User: The target is a phosphoesterase from Verrucomicrobiota.

Target sequence: MSDPFRLGLISDTHNHFDPRLPSLLRSVDHILHAGDICQDAILVQLEQIAPVTAVLGNNDVGLPLRETEVVEFASKKFLIHHIVNPRVPSDAVRRRLTQVRPDVVVFGHSHQPFAAEVEDVFFINPGYAGRPRFNQPRSLAILELSGSGMRHEFLAL

Starting minibinder: MRRLRIKVEKDEDRNDYEIQYSYDDGDGGPEIIVSLRYPNPEYARARYLRLLELAESGEVPLTEKLARQLRIYAAFVAFVEREAA

Co-folded model of the target and the binder:
Amino acid sequence: MSDPFRLGLISDTHNHFDPRLPSLLRSVDHILHAGDICQDAILVQLEQIAPVTAVLGNNDVGLPLRETEVVEFASKKFLIHHIVNPRVPSDAVRRRLTQVRPDVVVFGHSHQPFAAEVEDVFFINPGYAGRPRFNQPRSLAILELSGSGMRHEFLAL
Amino acid sequence: MRRLRIKVEKDEDRNDYEIQYSYDDGDGGPEIIVSLRYPNPEYARARYLRLLELAESGEVPLTEKLARQLRIYAAFVAFVEREAA
């Protein structure tokens, strides 16, 4: 039996590379960063763990990335975009959803972990991965792809 | 070591590059296929050089994943440089 394809989902690191990330993400095949990275060094450190696809968040300046990325893993199409409201997407995001027809949308911004299917699209926000702050839970997510199935898990930081 | 296949193409319509890579997990299961897009070849080049330096210096262990990552970036950089020449 082959192992599932594992994705590390992380967002809103805001210039902080938590020292537990190499251990928590050790088994993933690819990392998706949903924005608000702030320093290129975060991406360099993540890429020592696994290949990284990242998008710009609203606080990112000067990084040579795009606001939206579309990638495919194990026959599932992923759209990554920082600011998404799954129930009421903006006009720009709605156009992307219609054009791309993704299976999964990975987003961030709200600092709130989220995972739900809305109109046949699985939306997931891995939560806030920046430095510890009062009353701000911290998390990342693992997404496992196997056959036609998909499983997610949130990990506390 | 798993067999790694890499294909790089320029996408004129999207003004970016597509990297498709595939490998098997060594137990006879289905081949893993990944399709990625890179709009900025200079960024990919910088990342390749940095990771290569870390691996050569011994600062990070040369794992199977790091070796695969370096080969993917090397193929991408070579393609972009060849196209620019």

Model: All the structures and binding outcomes here are computed predictions, not measurements.

User: What is the expected binding outcome of D27M?

Model: Probably unchanged binding. The binder's loop residue Asp27 touches target Ser2 and hydrogen-bonds to its backbone. Methionine gives up that bond but rests against target Met1 and Ser2, apparently an even trade. The starting design stays the running best.

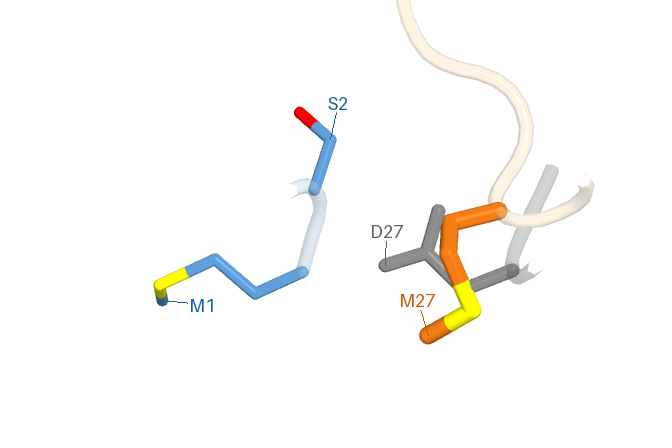
D27M near target Met1 and Ser2, with the old side chain gray, the new one orange and target residues blue. Dashes in these pictures mark polar contacts in a single prediction; a bond that most other predictions lack is treated as absent in the text.

User: Tell me what V34L with R37D does to affinity.

Model: The pair lowers predicted affinity, leaving no reliable bound arrangement. In the binder's third strand, Val34 sits against target Phe5 and Phe73, while Arg37 grazes target Arg66, Glu69 and Val70. Leucine may fit poorly, or aspartate may repel Glu69; this round cannot separate them.

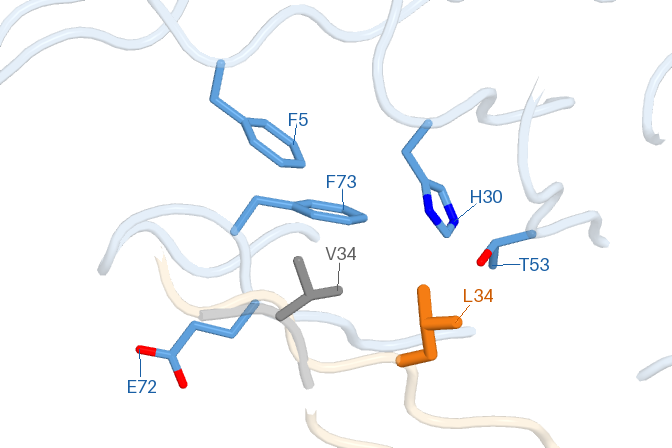
V34L, overlaid on the earlier pose, near target Phe5 and Phe73.

User: Do L51H and Q69I together make this a weaker binder?

Model: Yes, it is predicted to be weaker, with no convincing placement. Leu51, in the binder's first helix, covers target Glu47 and Gln48. Gln69, in its second, touches target Pro51 and hydrogen-bonds to Glu47's backbone. Histidine is more polar than leucine and isoleucine cannot make that bond, so either could matter.

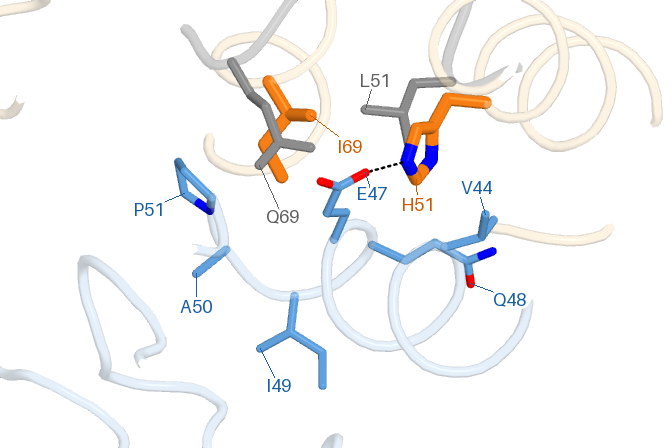
L51H and Q69I near target Glu47, Gln48 and Pro51.

User: How would you describe the impact of L36S on binding?

Model: Negative, most likely, and the model cannot settle on a complex. Leu36, on the binder's third strand, nestles among target His30, Val71 and Phe73. Small, polar serine presumably leaves this largely hydrophobic patch uncovered.

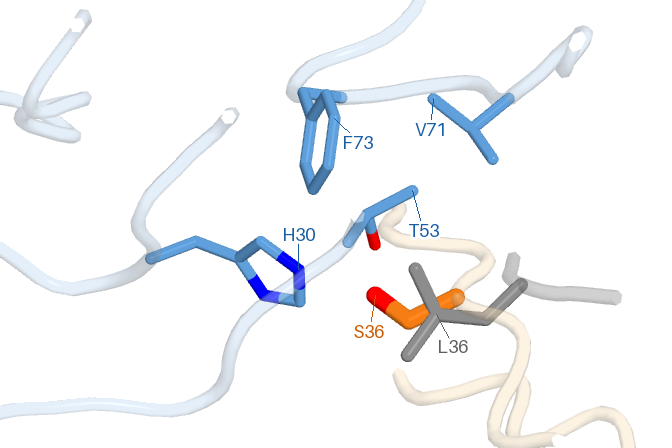
L36S near target His30, Val71 and Phe73.

User: Would I33F with P39S make the binder better?

Model: Probably not; it looks worse, with no dependable docking predicted. The binder's strand residue Ile33 brushes target Glu72, Phe73 and Ala74, and its loop residue Pro39 leans on target Arg66. Either added aromatic bulk or a looser loop could be responsible.

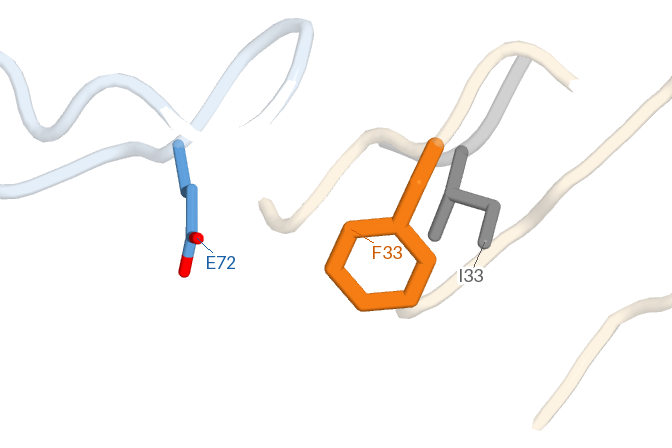
I33F near target Glu72.

User: What's the likely effect of K65E?

Model: Likely a loss in binding, with the binder's placement now uncertain. Lys65, in its second helix, hydrogen-bonds to the backbone of target Arg26, Ser27 and Val28. Lysine can donate to backbone carbonyls and glutamate cannot, which plausibly explains the loss.

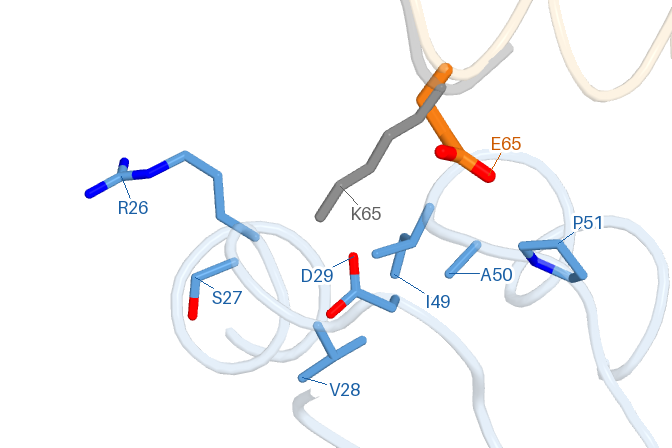
K65E, overlaid on the earlier pose, near target Arg26, Ser27 and Val28.

User: What binding outcome is expected for P30N?

Model: Probably diminished binding, without a trustworthy bound structure. The binder's Pro30 only skims target Ser2, so contacts explain little. Proline's rigidity may help shape the loop leading into the third strand.

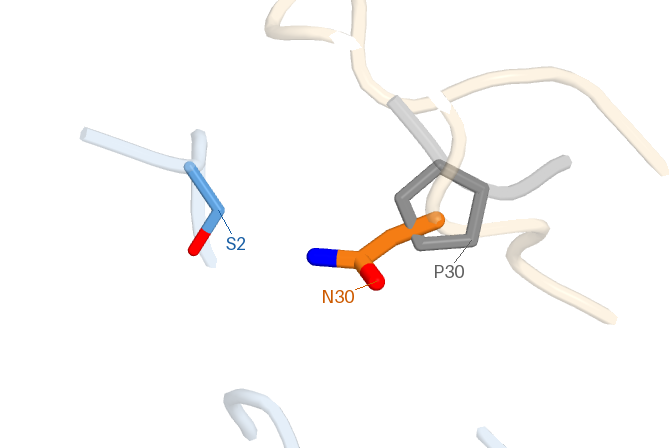
P30N near target Ser2.

User: Tell me what G29L with V34L does to affinity.

Model: It lowers predicted affinity, and no clear binding mode emerges. The binder's Gly29 hardly reaches target Ser2, but its loop may need glycine's flexibility. V34L, disturbing the contact with target Phe5 and Phe73, now appears in two losing pairs, which makes it suspect without isolating it.

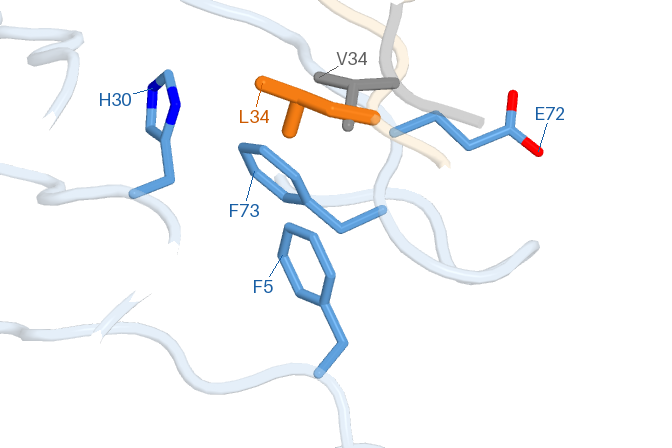
V34L near target Phe5 and Phe73.

User: Does combining R14W and A44I weaken the binder?

Model: Not weaker; far stronger, in fact, by prediction, and this becomes the running best. The binder's loop residue Arg14 grazes target Arg66, but neither Trp14 nor helix position 44, before or after, holds a lasting target contact. Binder Lys65 trades its bond to target Ser27's backbone for one to Ile49's, while binder Gln69 loses its bond to target Glu47 and Leu51 leaves target Gln48.

These shifts do not explain the gain. Removing a positive charge near Arg66 or filling out the binder's own fold might help, but neither swap can be credited alone.

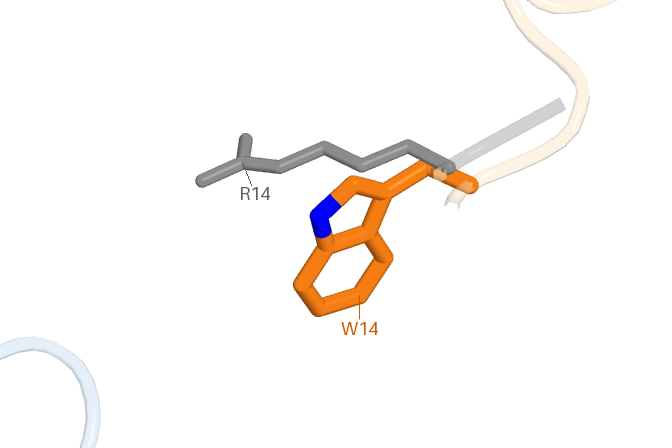
R14W, with no target residue close enough to draw.

User: How would you describe the impact of S35V?

Model: Positive, most likely, so it joins the running best. The binder's Ser35 pairs backbone to backbone with target Glu72. Valine keeps that hydrogen bond and adds side-chain contact with Glu72, and its preference for strands may steady the pairing. The gain comes despite binder Arg37 now lying near the like-charged target Arg66.

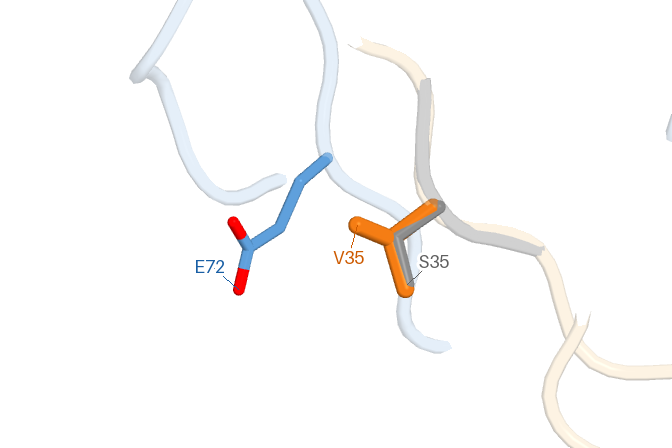
S35V beside target Glu72.

User: Would D25R with I72V make the binder better?

Model: Probably, yes, and both carry into the running best. The binder's loop residue Asp25 by now only brushes target Ser2 and Asp3, whereas Arg25 hydrogen-bonds to the backbone of target Asp3 and Pro4. Binder Asp27 also engages Ser2 and Asp3, though Val34 leaves target Phe5. Helix position 72 makes no consistent target contact either way. Arginine's reach and charge plausibly suit this acidic neighborhood, but its contribution is not isolated.

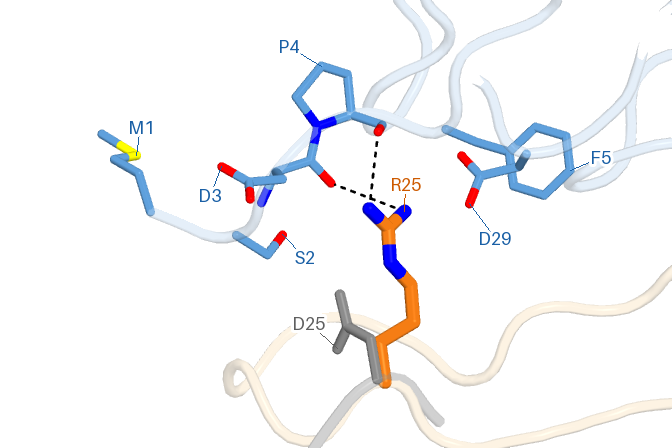
D25R near target Asp3, Pro4 and Asp29.

User: What's the likely effect of P39A with V60A?

Model: Likely a large loss in binding. In the binder's loops, Ala60 still meets target Gln48 as valine does, but Ala39 retains little of proline's contact with target Arg66. Binder Asp16 loses its salt bridge to Arg66, Ile33 its backbone bond to target Ala74, and Leu36 its contact with target His30. Binder Arg37 newly pairs with target Val70, suggesting that the strand shifts.

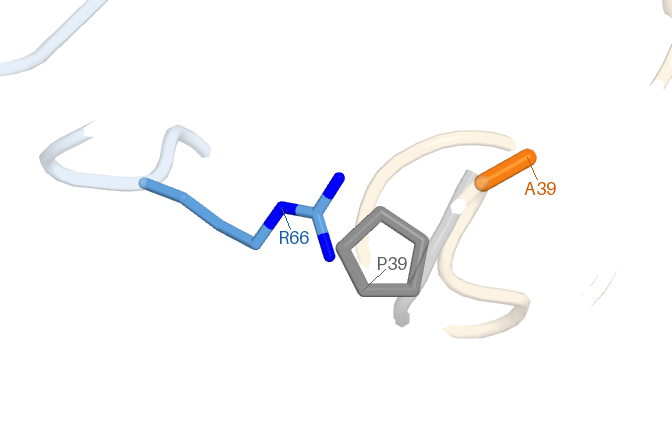
P39A near target Arg66, with the old binder overlaid on the new pose.

User: What is the expected outcome of V60A with P61E?

Model: Probably unchanged binding, so the running best stands. The binder's Ala60 keeps the contact with target Gln48, and neither Pro61 nor Glu61 engages the target. V60A looks tolerable here, pointing to P39A as the likelier cause of the previous loss.

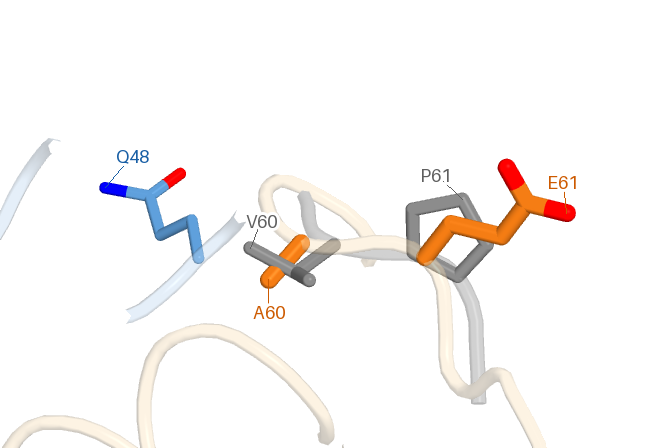
V60A and P61E near target Gln48.

User: Tell me what L36V with P39A does to affinity.

Model: It lowers predicted affinity sharply. The binder's Val36 merely skims target Val70 and Val71, where leucine reaches His30, Val71 and Phe73, and Ala39 hardly meets target Arg66. The Asp16 salt bridge and Ile33 backbone bond vanish again, suggesting that the shared P39A unsettles the binder's position.

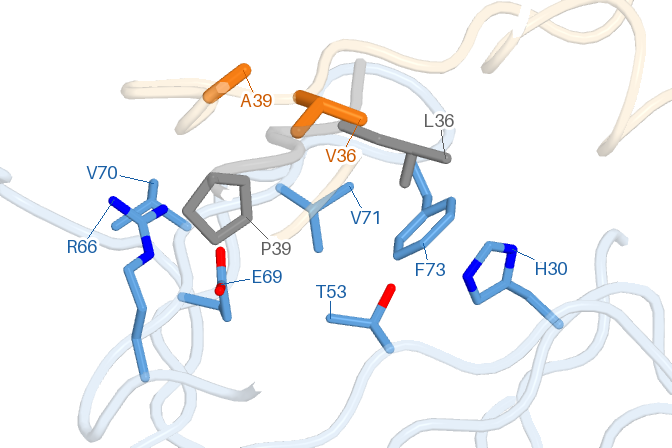
L36V and P39A near target His30, Arg66, Val71 and Phe73.

User: Does E64P make this a weaker binder?

Model: Not weaker, just about equivalent in the prediction, and it is not kept. Neither residue at this position in the binder's second helix holds on to the target. Proline is often tolerated near a helix's start, which may apply here.

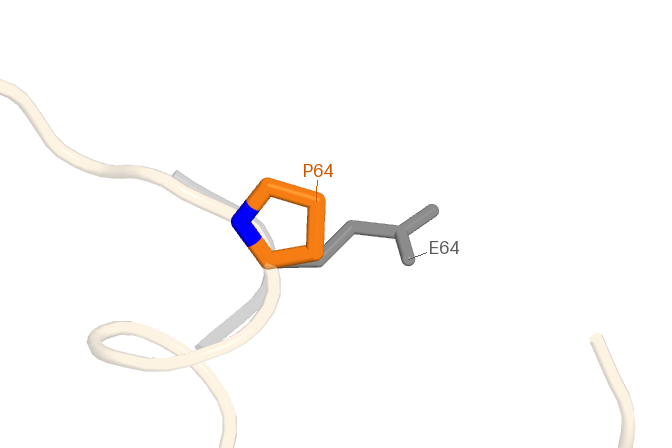
E64P, with no target residue close enough to draw.

User: How would you describe the impact of E18K with L36V?

Model: Negligible, most likely, leaving the running best in place. The binder's strand position 18 stays clear of the target with either charge. Val36 keeps target Val71 but loses His30 and Phe73, while binder Asp16 adds contact with target Arg66. A smaller hydrophobic residue thus seems acceptable with Pro39 present, further implicating P39A in the large losses.

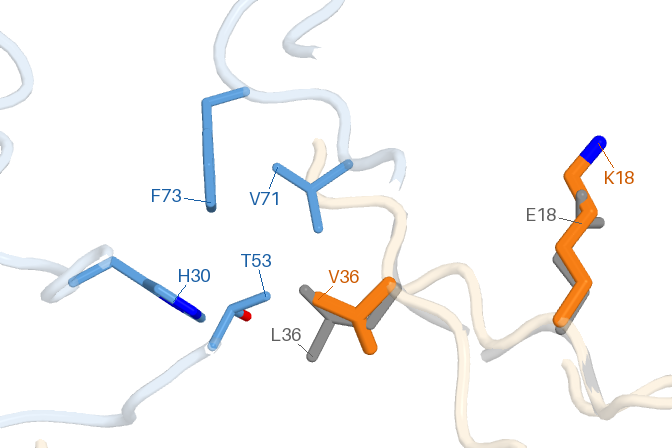
E18K and L36V, with target His30, Val71 and Phe73 drawn.

User: Which design is best overall, and what does this target want?

Model: The best carries R14W, D25R, S35V, A44I and I72V. It is predicted to bind far better than the start, with a confidently modelled interface.

Final sequence: MRRLRIKVEKDEDWNDYEIQYSYDRGDGGPEIIVVLRYPNPEYIRARYLRLLELAESGEVPLTEKLARQLRVYAAFVAFVEREAA

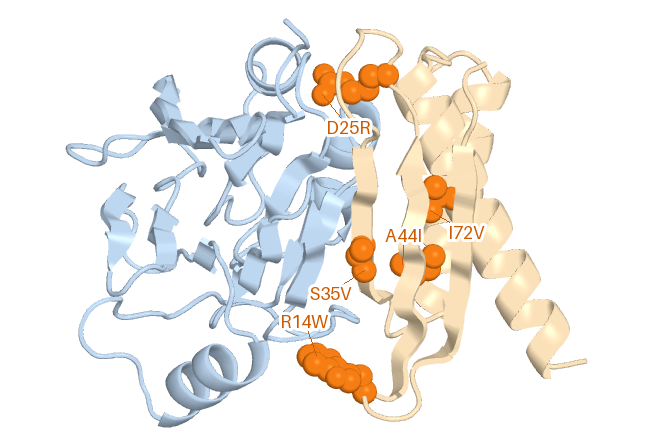
The final complex, with the target pale blue, the binder pale orange and side chains that differ from the start as orange spheres.

The predictions favor a binder strand paired with target Glu72 and Ala74, with valine at 35 and hydrophobic side chains at 32, 34 and 36 covering target Phe5, Val71 and Phe73. They favor binder Pro39 and acidic Asp16 beside target Arg66, and Lys65 donating hydrogen bonds to the target's backbone.

On the binder's helices, Tyr43 bonds to target Asp40, and Arg47 and Tyr73 hold target Glu47, though none is varied here. Trp14 with Ile44, and Arg25 with Val72, are favored as pairs, while binder positions 18, 27, 60, 61 and 64 appear tolerant of the swaps tried.

The predictions argue against serine at 36, glutamate at 65 and asparagine at 30. From paired swaps only, they also discourage leucine at 34, changing Leu51 and Gln69 together, and replacing Pro39.